# Fitting a minibinder to a rhodanese domain

A site that mixes exposed hydrocarbon with charged groups poses two chemical problems at once: a binder must cover the nonpolar patches while leaving the charges with partners or water. The target here is a rhodanese domain-containing protein from Actinomycetes, and the binder is an 82-residue helical miniprotein. All structures and binding effects are model predictions, so experiments might show something different.

Target sequence: MNFFEAKLAHQTDVSDVHTALESGEPGFVLVDSRDQHAWRQGRVPGALHLREVEDSLDPAVPVVTYCWGPGCNGATKAALRLSRKGFQVREMIGGYEYWVREGLPVRTDQGTSRGEPDRLTAPAHQVECGC

Starting binder: GYSADEIIERFMEDHGMRLDAFALAEKLRQREERMRRVVERYLDDPDALARFEYLLDKAFLRALKNGGSLDAAFESAVRRFQ

Predicted starting complex, target first:
């Protein structure tokens, strides 16, 4: 498998994940590889918390992983670990950070909300990966 | 990581295309120079740089997925960043 075939096979983006989740039949399970504090403060609607569900995942169902964003390798490490267990895995590039910045809905303990799309020039805080 | 040259060359080879080496070198040089000028405006703003890199990465992934032009993907990323 060459580099470009590997990229297509193992990565996806927030737009495609959102479209798939809204279809009601995404064909994958979305997992959040961040720690519990990150999960509680905000997560992608429909995601499962990987640290809580990993041992119960069905290897016949493809997995999409995400973490905080481009500066965090936690989703890649989770994808490698799951792949070694026989899962088909893709990483959602951009993670939670760009999910939020593109104005997609987020789930919190208070419910679902969404912000205005970021024009991609405003400051953002990088959160260290809690992987 | 791969340089822009390596990425484009591998894409064209894998899709059965043969590249004109001169035309490829010109396209890549022009693309890299435009990227450098955009990045240099924001060298002291790591958030802006990270956002540009994300936009470019997403545009390339979508171009590969949909069979689109890498040139169009690059231009799309530059326009959104401006």
């Amino acid at each position: 498998m060459n580099f470009f075939e590997a990229k297509l096979a193992h990565q996806t983006d927030v737009s495609d994940v959102h479209t798939a989740l809204e279809s009601g039949e995404p064909g994958f399970v979305l997992v959040d590889s961040r720690d519990q504090h990150a999960w509680r403060q905000g997560r992608v609607p429909g995601a499962l918390h990987l640290r809580e569900v990993e041992d119960s995942l069905d290897p016949a169902v493809p997995v999409v992983t995400y973490c905080w964003g481009p500066g965090c390798n936690g989703a890649t490490k989770a994808a490698l670990r799951l792949s070694r267990k026989g899962f088909q895995v893709r990483e959602m590039i951009g993670g939670y950070e760009y999910w939020v910045r593109e104005g997609l809905p987020v789930r919190t303990d208070q419910g679902t909300s969404r912000g205005e799309p970021d024009r991609l020039t405003a400051p953002a805080h990088q959160v260290e990966c809690g992987c | 990581g791969y340089s822009a040259d390596e990425i484009i060359e591998r894409f064209m080879e894998d899709h059965g295309m043969r590249l004109d080496a001169f035309a490829l070198a010109e396209k890549l040089r022009q693309r890299e120079e435009r990227m450098r000028r955009v990045v240099e405006r924001y060298l002291d703003d790591p958030d802006a740089l990270a956002r540009f890199e994300y936009l470019l990465d997403k545009a390339f992934l979508r171009a590969l997925k949909n069979g689109g032009s890498l040139d169009a993907a690059f231009e799309s990323a530059v326009r959104r960043f401006q």

The starting binder meets the target through helix 3. Its Leu61 and Leu64 lie against the target's N-terminal region, Tyr54 rests on target Gly94 and Tyr98, and Arg62 and Lys65 face the target's acidic Asp13 and Asp16. Each mutant is made from the best design so far and compared with it.

## Helix 3 and the loop after helix 1

With Y54I/L61H/K65N, predicted binding weakens. Beforehand, binder Tyr54 hydrogen-bonds to target Glu102, Leu61 sits among target Lys7, Gln11, Thr12 and Ile93, and Lys65 forms a salt bridge with target Asp16. The replacements remove a hydroxyl and a charge and make a nonpolar contact polar, but the mutant cannot be placed reliably, and no single change can be blamed.

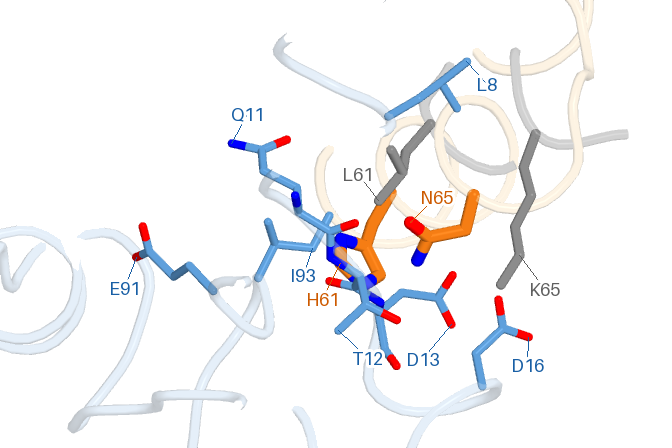
L61H and K65N are overlaid on the earlier pose near target Leu8, Asp16 and Ile93, with old side chains gray, new ones orange and target residues blue. The close-ups each come from a single predicted structure, whose polar contacts are dashed; the description keeps to bonds found in a majority of the models.

The F22Y replacement is roughly neutral for predicted affinity. Binder Phe22, in the loop, has no lasting contact with the target, so an added hydroxyl may have little to disturb, although the mutant's placement is uncertain. The starting design stays.

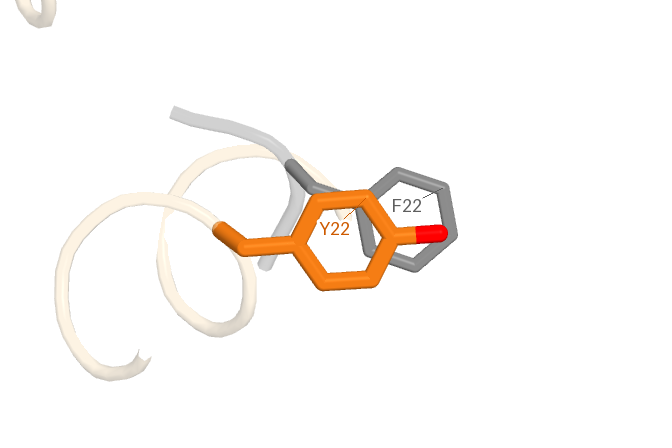
F22Y is shown with no target residue near enough to draw.

Next comes L19R/A21G/K65R, which is predicted to bind far more strongly than the best design so far. Two previously idle loop positions now reach the target: Arg19 lies against target Phe3 and Phe4, and Gly21 grazes that same Phe4. Binder Arg65 pairs with both target Asp13 and Asp16, where lysine paired only with Asp16. Binder Phe22, Tyr42 and Ala48 also gain contacts, with target Phe4, Ala122 and Pro123 respectively. Covering the exposed aromatic rings plausibly helps, though the credit cannot be divided. All three replacements are carried forward.

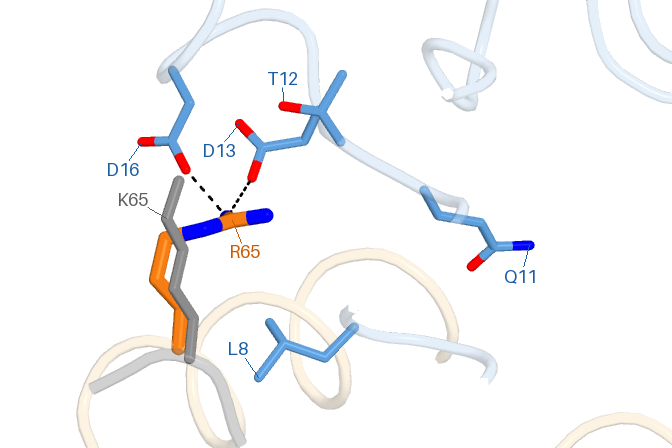
K65R is shown with target Leu8, Gln11, Thr12, Asp13 and Asp16.

Versus this new best design, the F22Y mutant is predicted to be much the weaker binder. Tyrosine still meets target Phe4, but binder Arg19 loses that ring. With the loop now engaged, the hydroxyl may upset how its residues share this patch.

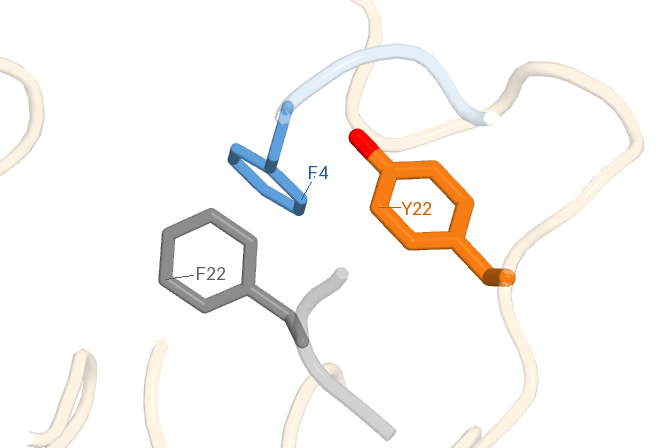
F22Y appears beside target Phe4, with the old binder overlaid on the new pose.

With E13D/D20A/F22Y in place, computed binding falls sharply. Binder Glu13 brushed target Phe3, which the shorter aspartate misses, and position 20 has no stable contact either way. Binder Tyr22 leaves target Phe4, and Arg19 leaves both target phenylalanines. A new salt bridge from binder Arg80 to target Glu102 apparently cannot compensate.

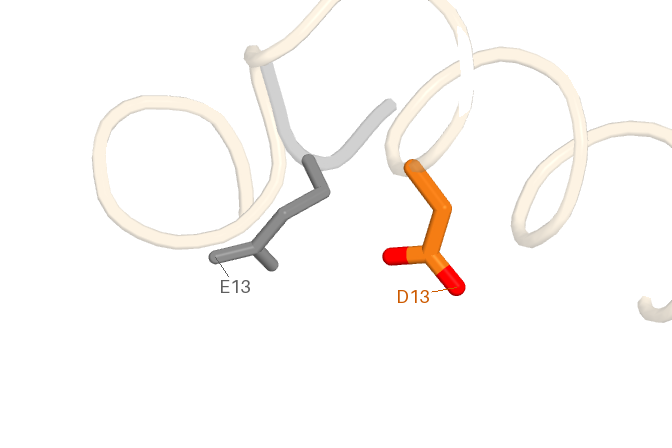
E13D is shown with the old binder overlaid on the new pose and no target residue in range.

Modelled binding strength for D20A alone seems far lower than for the best design so far. Neither side chain holds a target contact, yet binder Arg19 and Phe22 both lose target Phe4. Aspartate often stabilizes loops through local hydrogen bonds, so it may position its neighbors here.

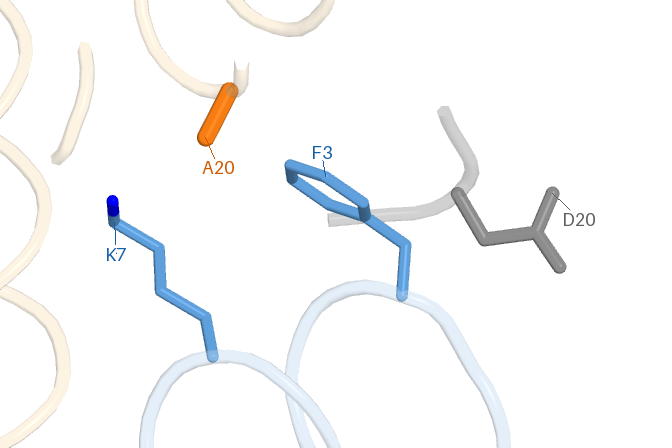
D20A appears with target Phe3 and Lys7, the old binder overlaid on the new pose.

## The center of helix 3 and its surroundings

With L61T, predicted binding weakens greatly. Binder Leu61 nestles among target Lys7, Leu8, Gln11, Thr12, Asp13 and Ile93, whereas the mutant has no dependable docked position. Threonine is shorter, more polar and less favorable in helices, and probably fills this hollow poorly.

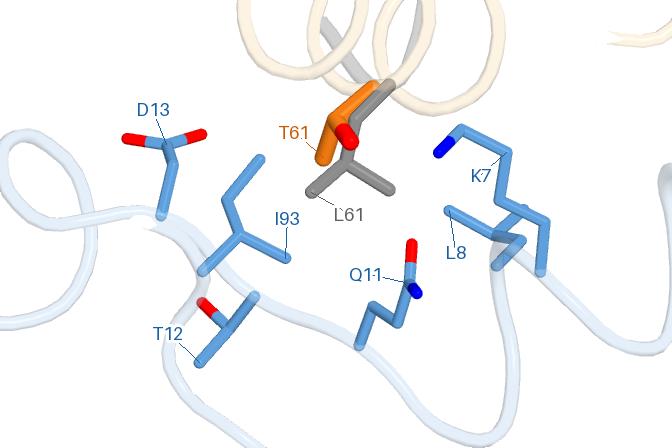
L61T is overlaid on the earlier pose among target Lys7, Leu8, Gln11, Thr12, Asp13 and Ile93.

The R41K replacement reduces predicted affinity. This helix 2 position makes no persistent target contact with either side chain. However, binder Tyr42 and Ala48 lose target Ala122 and Pro123, and binder Arg51 loses a hydrogen bond to the backbone of target Thr121. Arginine may support this edge indirectly, in a way that charge alone does not.

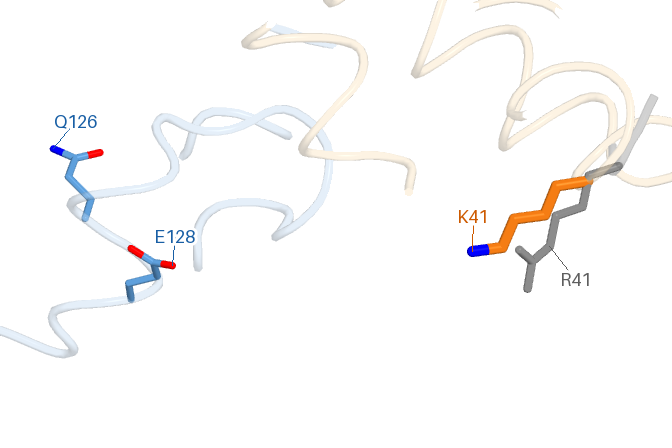
R41K is shown with target Gln126 and Glu128.

The next mutant, E53D, is expected to bind more strongly than the best design so far, and is kept. It shortens an acidic side chain on helix 3 by one methylene. Neither version steadily touches the target, so the contacts do not explain the gain.

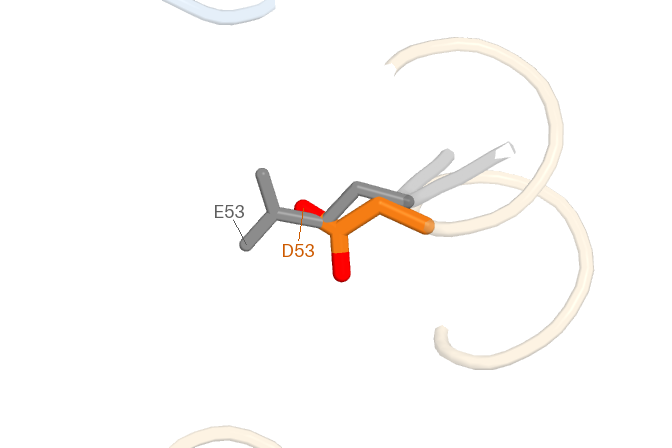
E53D is shown without target residues, none being close enough.

## Around the target's N-terminal helix

Versus the design now carrying Asp53, F22Y is predicted to give a far weaker binder. Tyr22 loses the contact that phenylalanine made with target Phe4, and binder Arg19 loses that ring too. This again suggests that the engaged loop accommodates the hydroxyl badly.

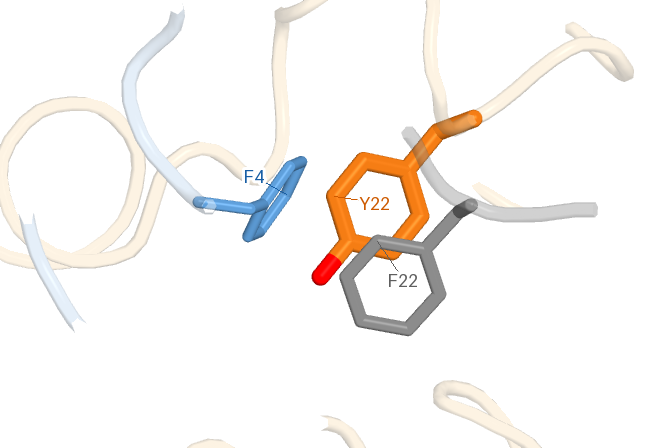
F22Y is shown next to target Phe4.

With L64N in place, modelled binding falls steeply. Binder Leu64 covered target Phe4 and Lys7, while asparagine lies against target Leu8. Binder Phe60 gains contacts with all three, but binder Phe22 and Leu70 lose target Phe4, and Arg19 loses target Phe3. A polar amide seems unable to hold this nonpolar cluster together.

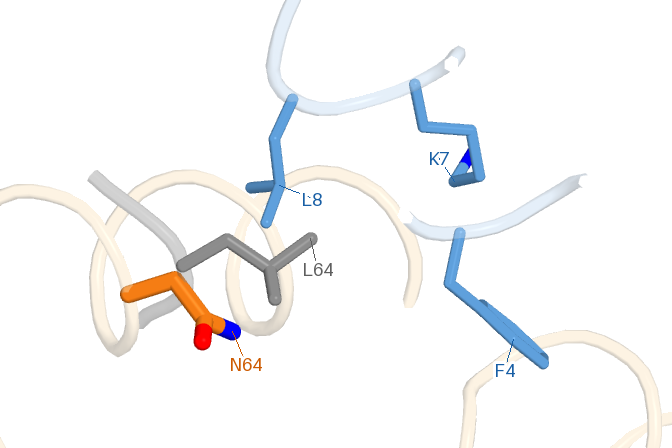
L64N is shown with target Phe4, Lys7 and Leu8.

Computed binding strength for L24D seems higher than for the best design so far, and the replacement is carried forward. This loop position has no regular target partner before or after, while binder Arg19 loses target Phe4 and binder Tyr54 loses target Ile93. The contacts leave the improvement unexplained, but they show that this particular Arg19 contact is dispensable.

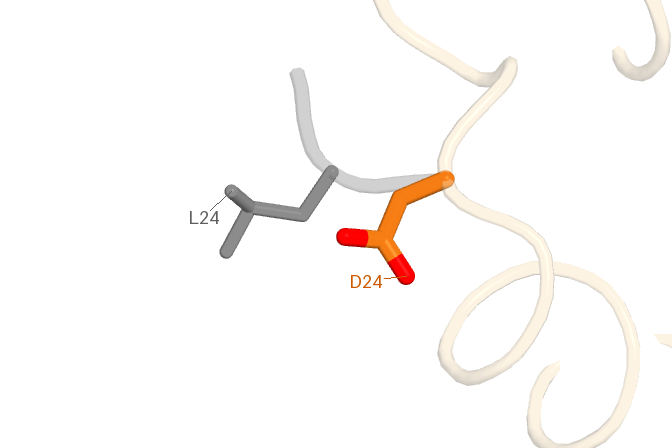
L24D is shown with the old binder overlaid on the new pose and no target residue nearby.

With H15R, predicted binding weakens. Both side chains, on helix 1, only skim target Phe3 and Phe4. The clearer change is at binder Asp57, which loses its salt bridge and backbone hydrogen bond with target Lys7, along with its contact with target Ile93. The longer, positive side chain may disturb that pairing indirectly.

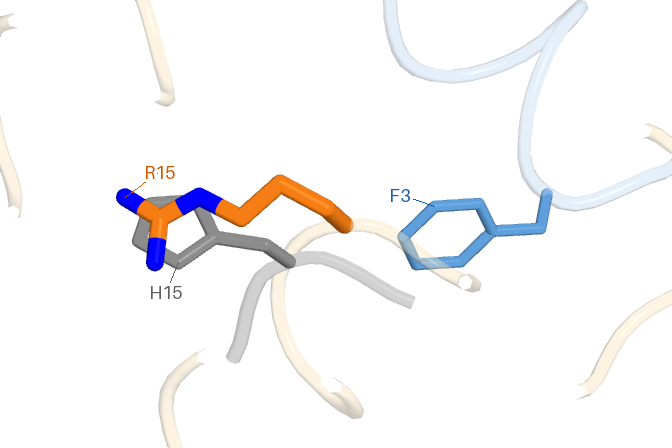
H15R is shown near target Phe3.

## Along the contact face of helix 3

The R65K replacement leaves predicted affinity about the same. Binder Arg65 now pairs with target Asp16 but lies near the like charge of target Arg90. Lysine bridges to target Asp13 and Asp16, hydrogen-bonds to target Thr12 and touches target Leu8. Either cation appears to serve, suggesting that the earlier gain from L19R/A21G/K65R owed more to the loop replacements. Arg65 stays.

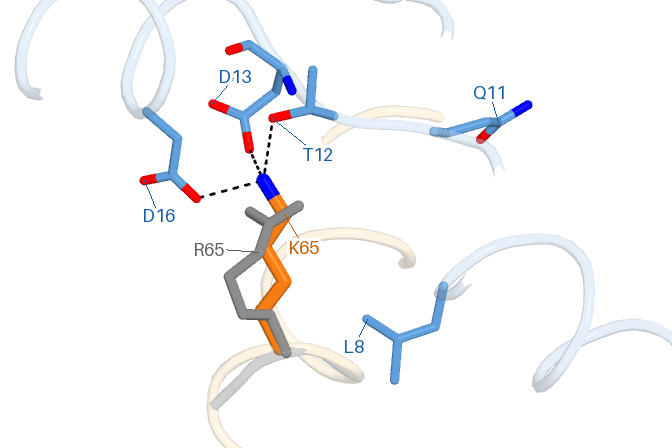
R65K is shown with target Leu8, Gln11, Thr12, Asp13 and Asp16.

The D20T/F60D/L64Y mutant is computed to bind far more weakly than the best design so far. Binder Asp20 by now touches target Asn2, a contact threonine lacks. Asp60 brushes target Leu8 where phenylalanine brushed target Lys7, and the bulkier Tyr64 trades target Phe4 and Lys7 for Leu8 and Ala9. Binder Phe22 also loses target Phe4, while Arg19 shifts toward the positive target Lys7. The cluster appears disrupted, though any of the replacements could be responsible.

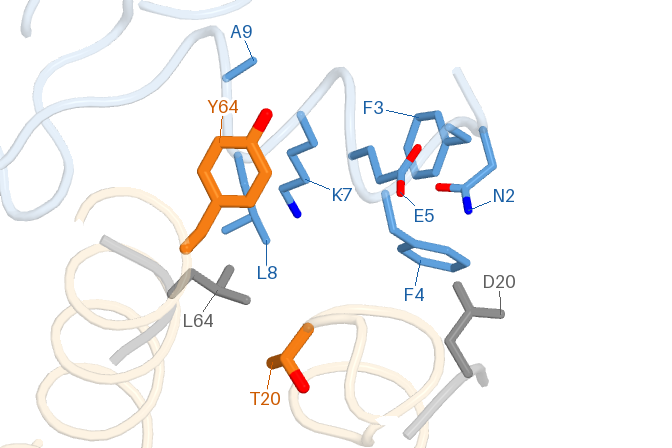
L64Y and D20T are shown with target Asn2, Phe3, Phe4, Lys7, Leu8 and Ala9.

Versus the best design so far, D47E/R51M/L61F is predicted to be the weaker binder. Binder Glu47 lacks aspartate's salt bridge to target Arg101. Met51 keeps much of arginine's packing, against target Tyr98, Leu120 and Thr121, but cannot pair with target Asp118. Phe61 occupies leucine's hollow while losing target Lys7. Lost charge pairs and altered fit may both contribute.

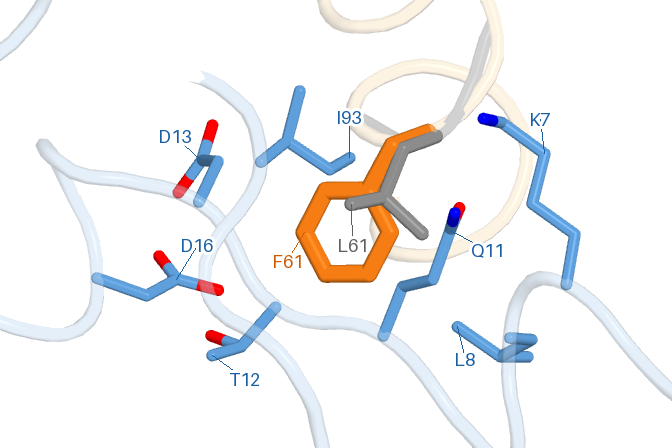
L61F is shown among target Lys7, Leu8, Gln11, Thr12, Asp13 and Ile93.

## The whole interface

The best design overall carries L19R/A21G/L24D/E53D/K65R. It is predicted to bind far more strongly than the start, with a confidently modelled interface.

Final binder: GYSADEIIERFMEDHGMRRDGFADAEKLRQREERMRRVVERYLDDPDALARFDYLLDKAFLRALRNGGSLDAAFESAVRRFQ

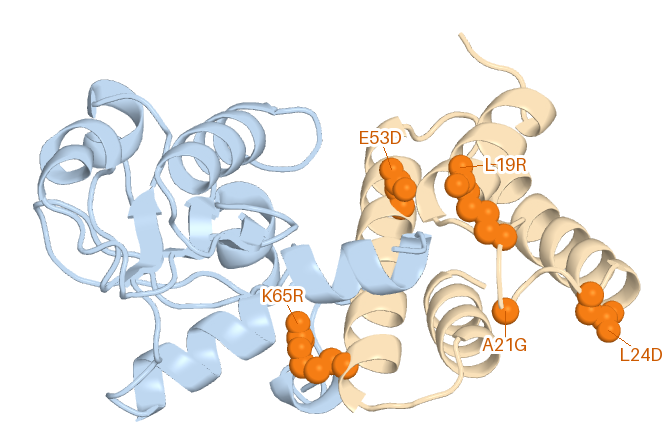
The final complex shows the target in pale blue and the binder in pale orange, with side chains that differ from the start as orange spheres.

The predictions favor a helix with leucines at binder positions 61 and 64, covering the target surface from Ile93 to Phe4. Beside it they favor a loop with Arg19 on target Phe3 and Phe22 on target Phe4, joined by Asp20 and Gly21. Aspartates at binder positions 24 and 53 also help, for reasons the contacts do not reveal.

Around this nonpolar center, the favored design matches polar groups. Binder Asp47 and Asp57 meet target Arg101 and Lys7, binder Arg51 meets target Asp118, and binder Tyr54 and Lys58 share target Glu102. Binder Arg62 and either arginine or lysine at 65 face target Asp13 and Asp16.

On the binder, the predictions disfavor small polar residues at 61 or 64, tyrosine at 22 once the loop is engaged, alanine at 20, arginine at 15 and lysine at 41. Those last three suggest that even residues with little direct target contact can help hold the interface in position.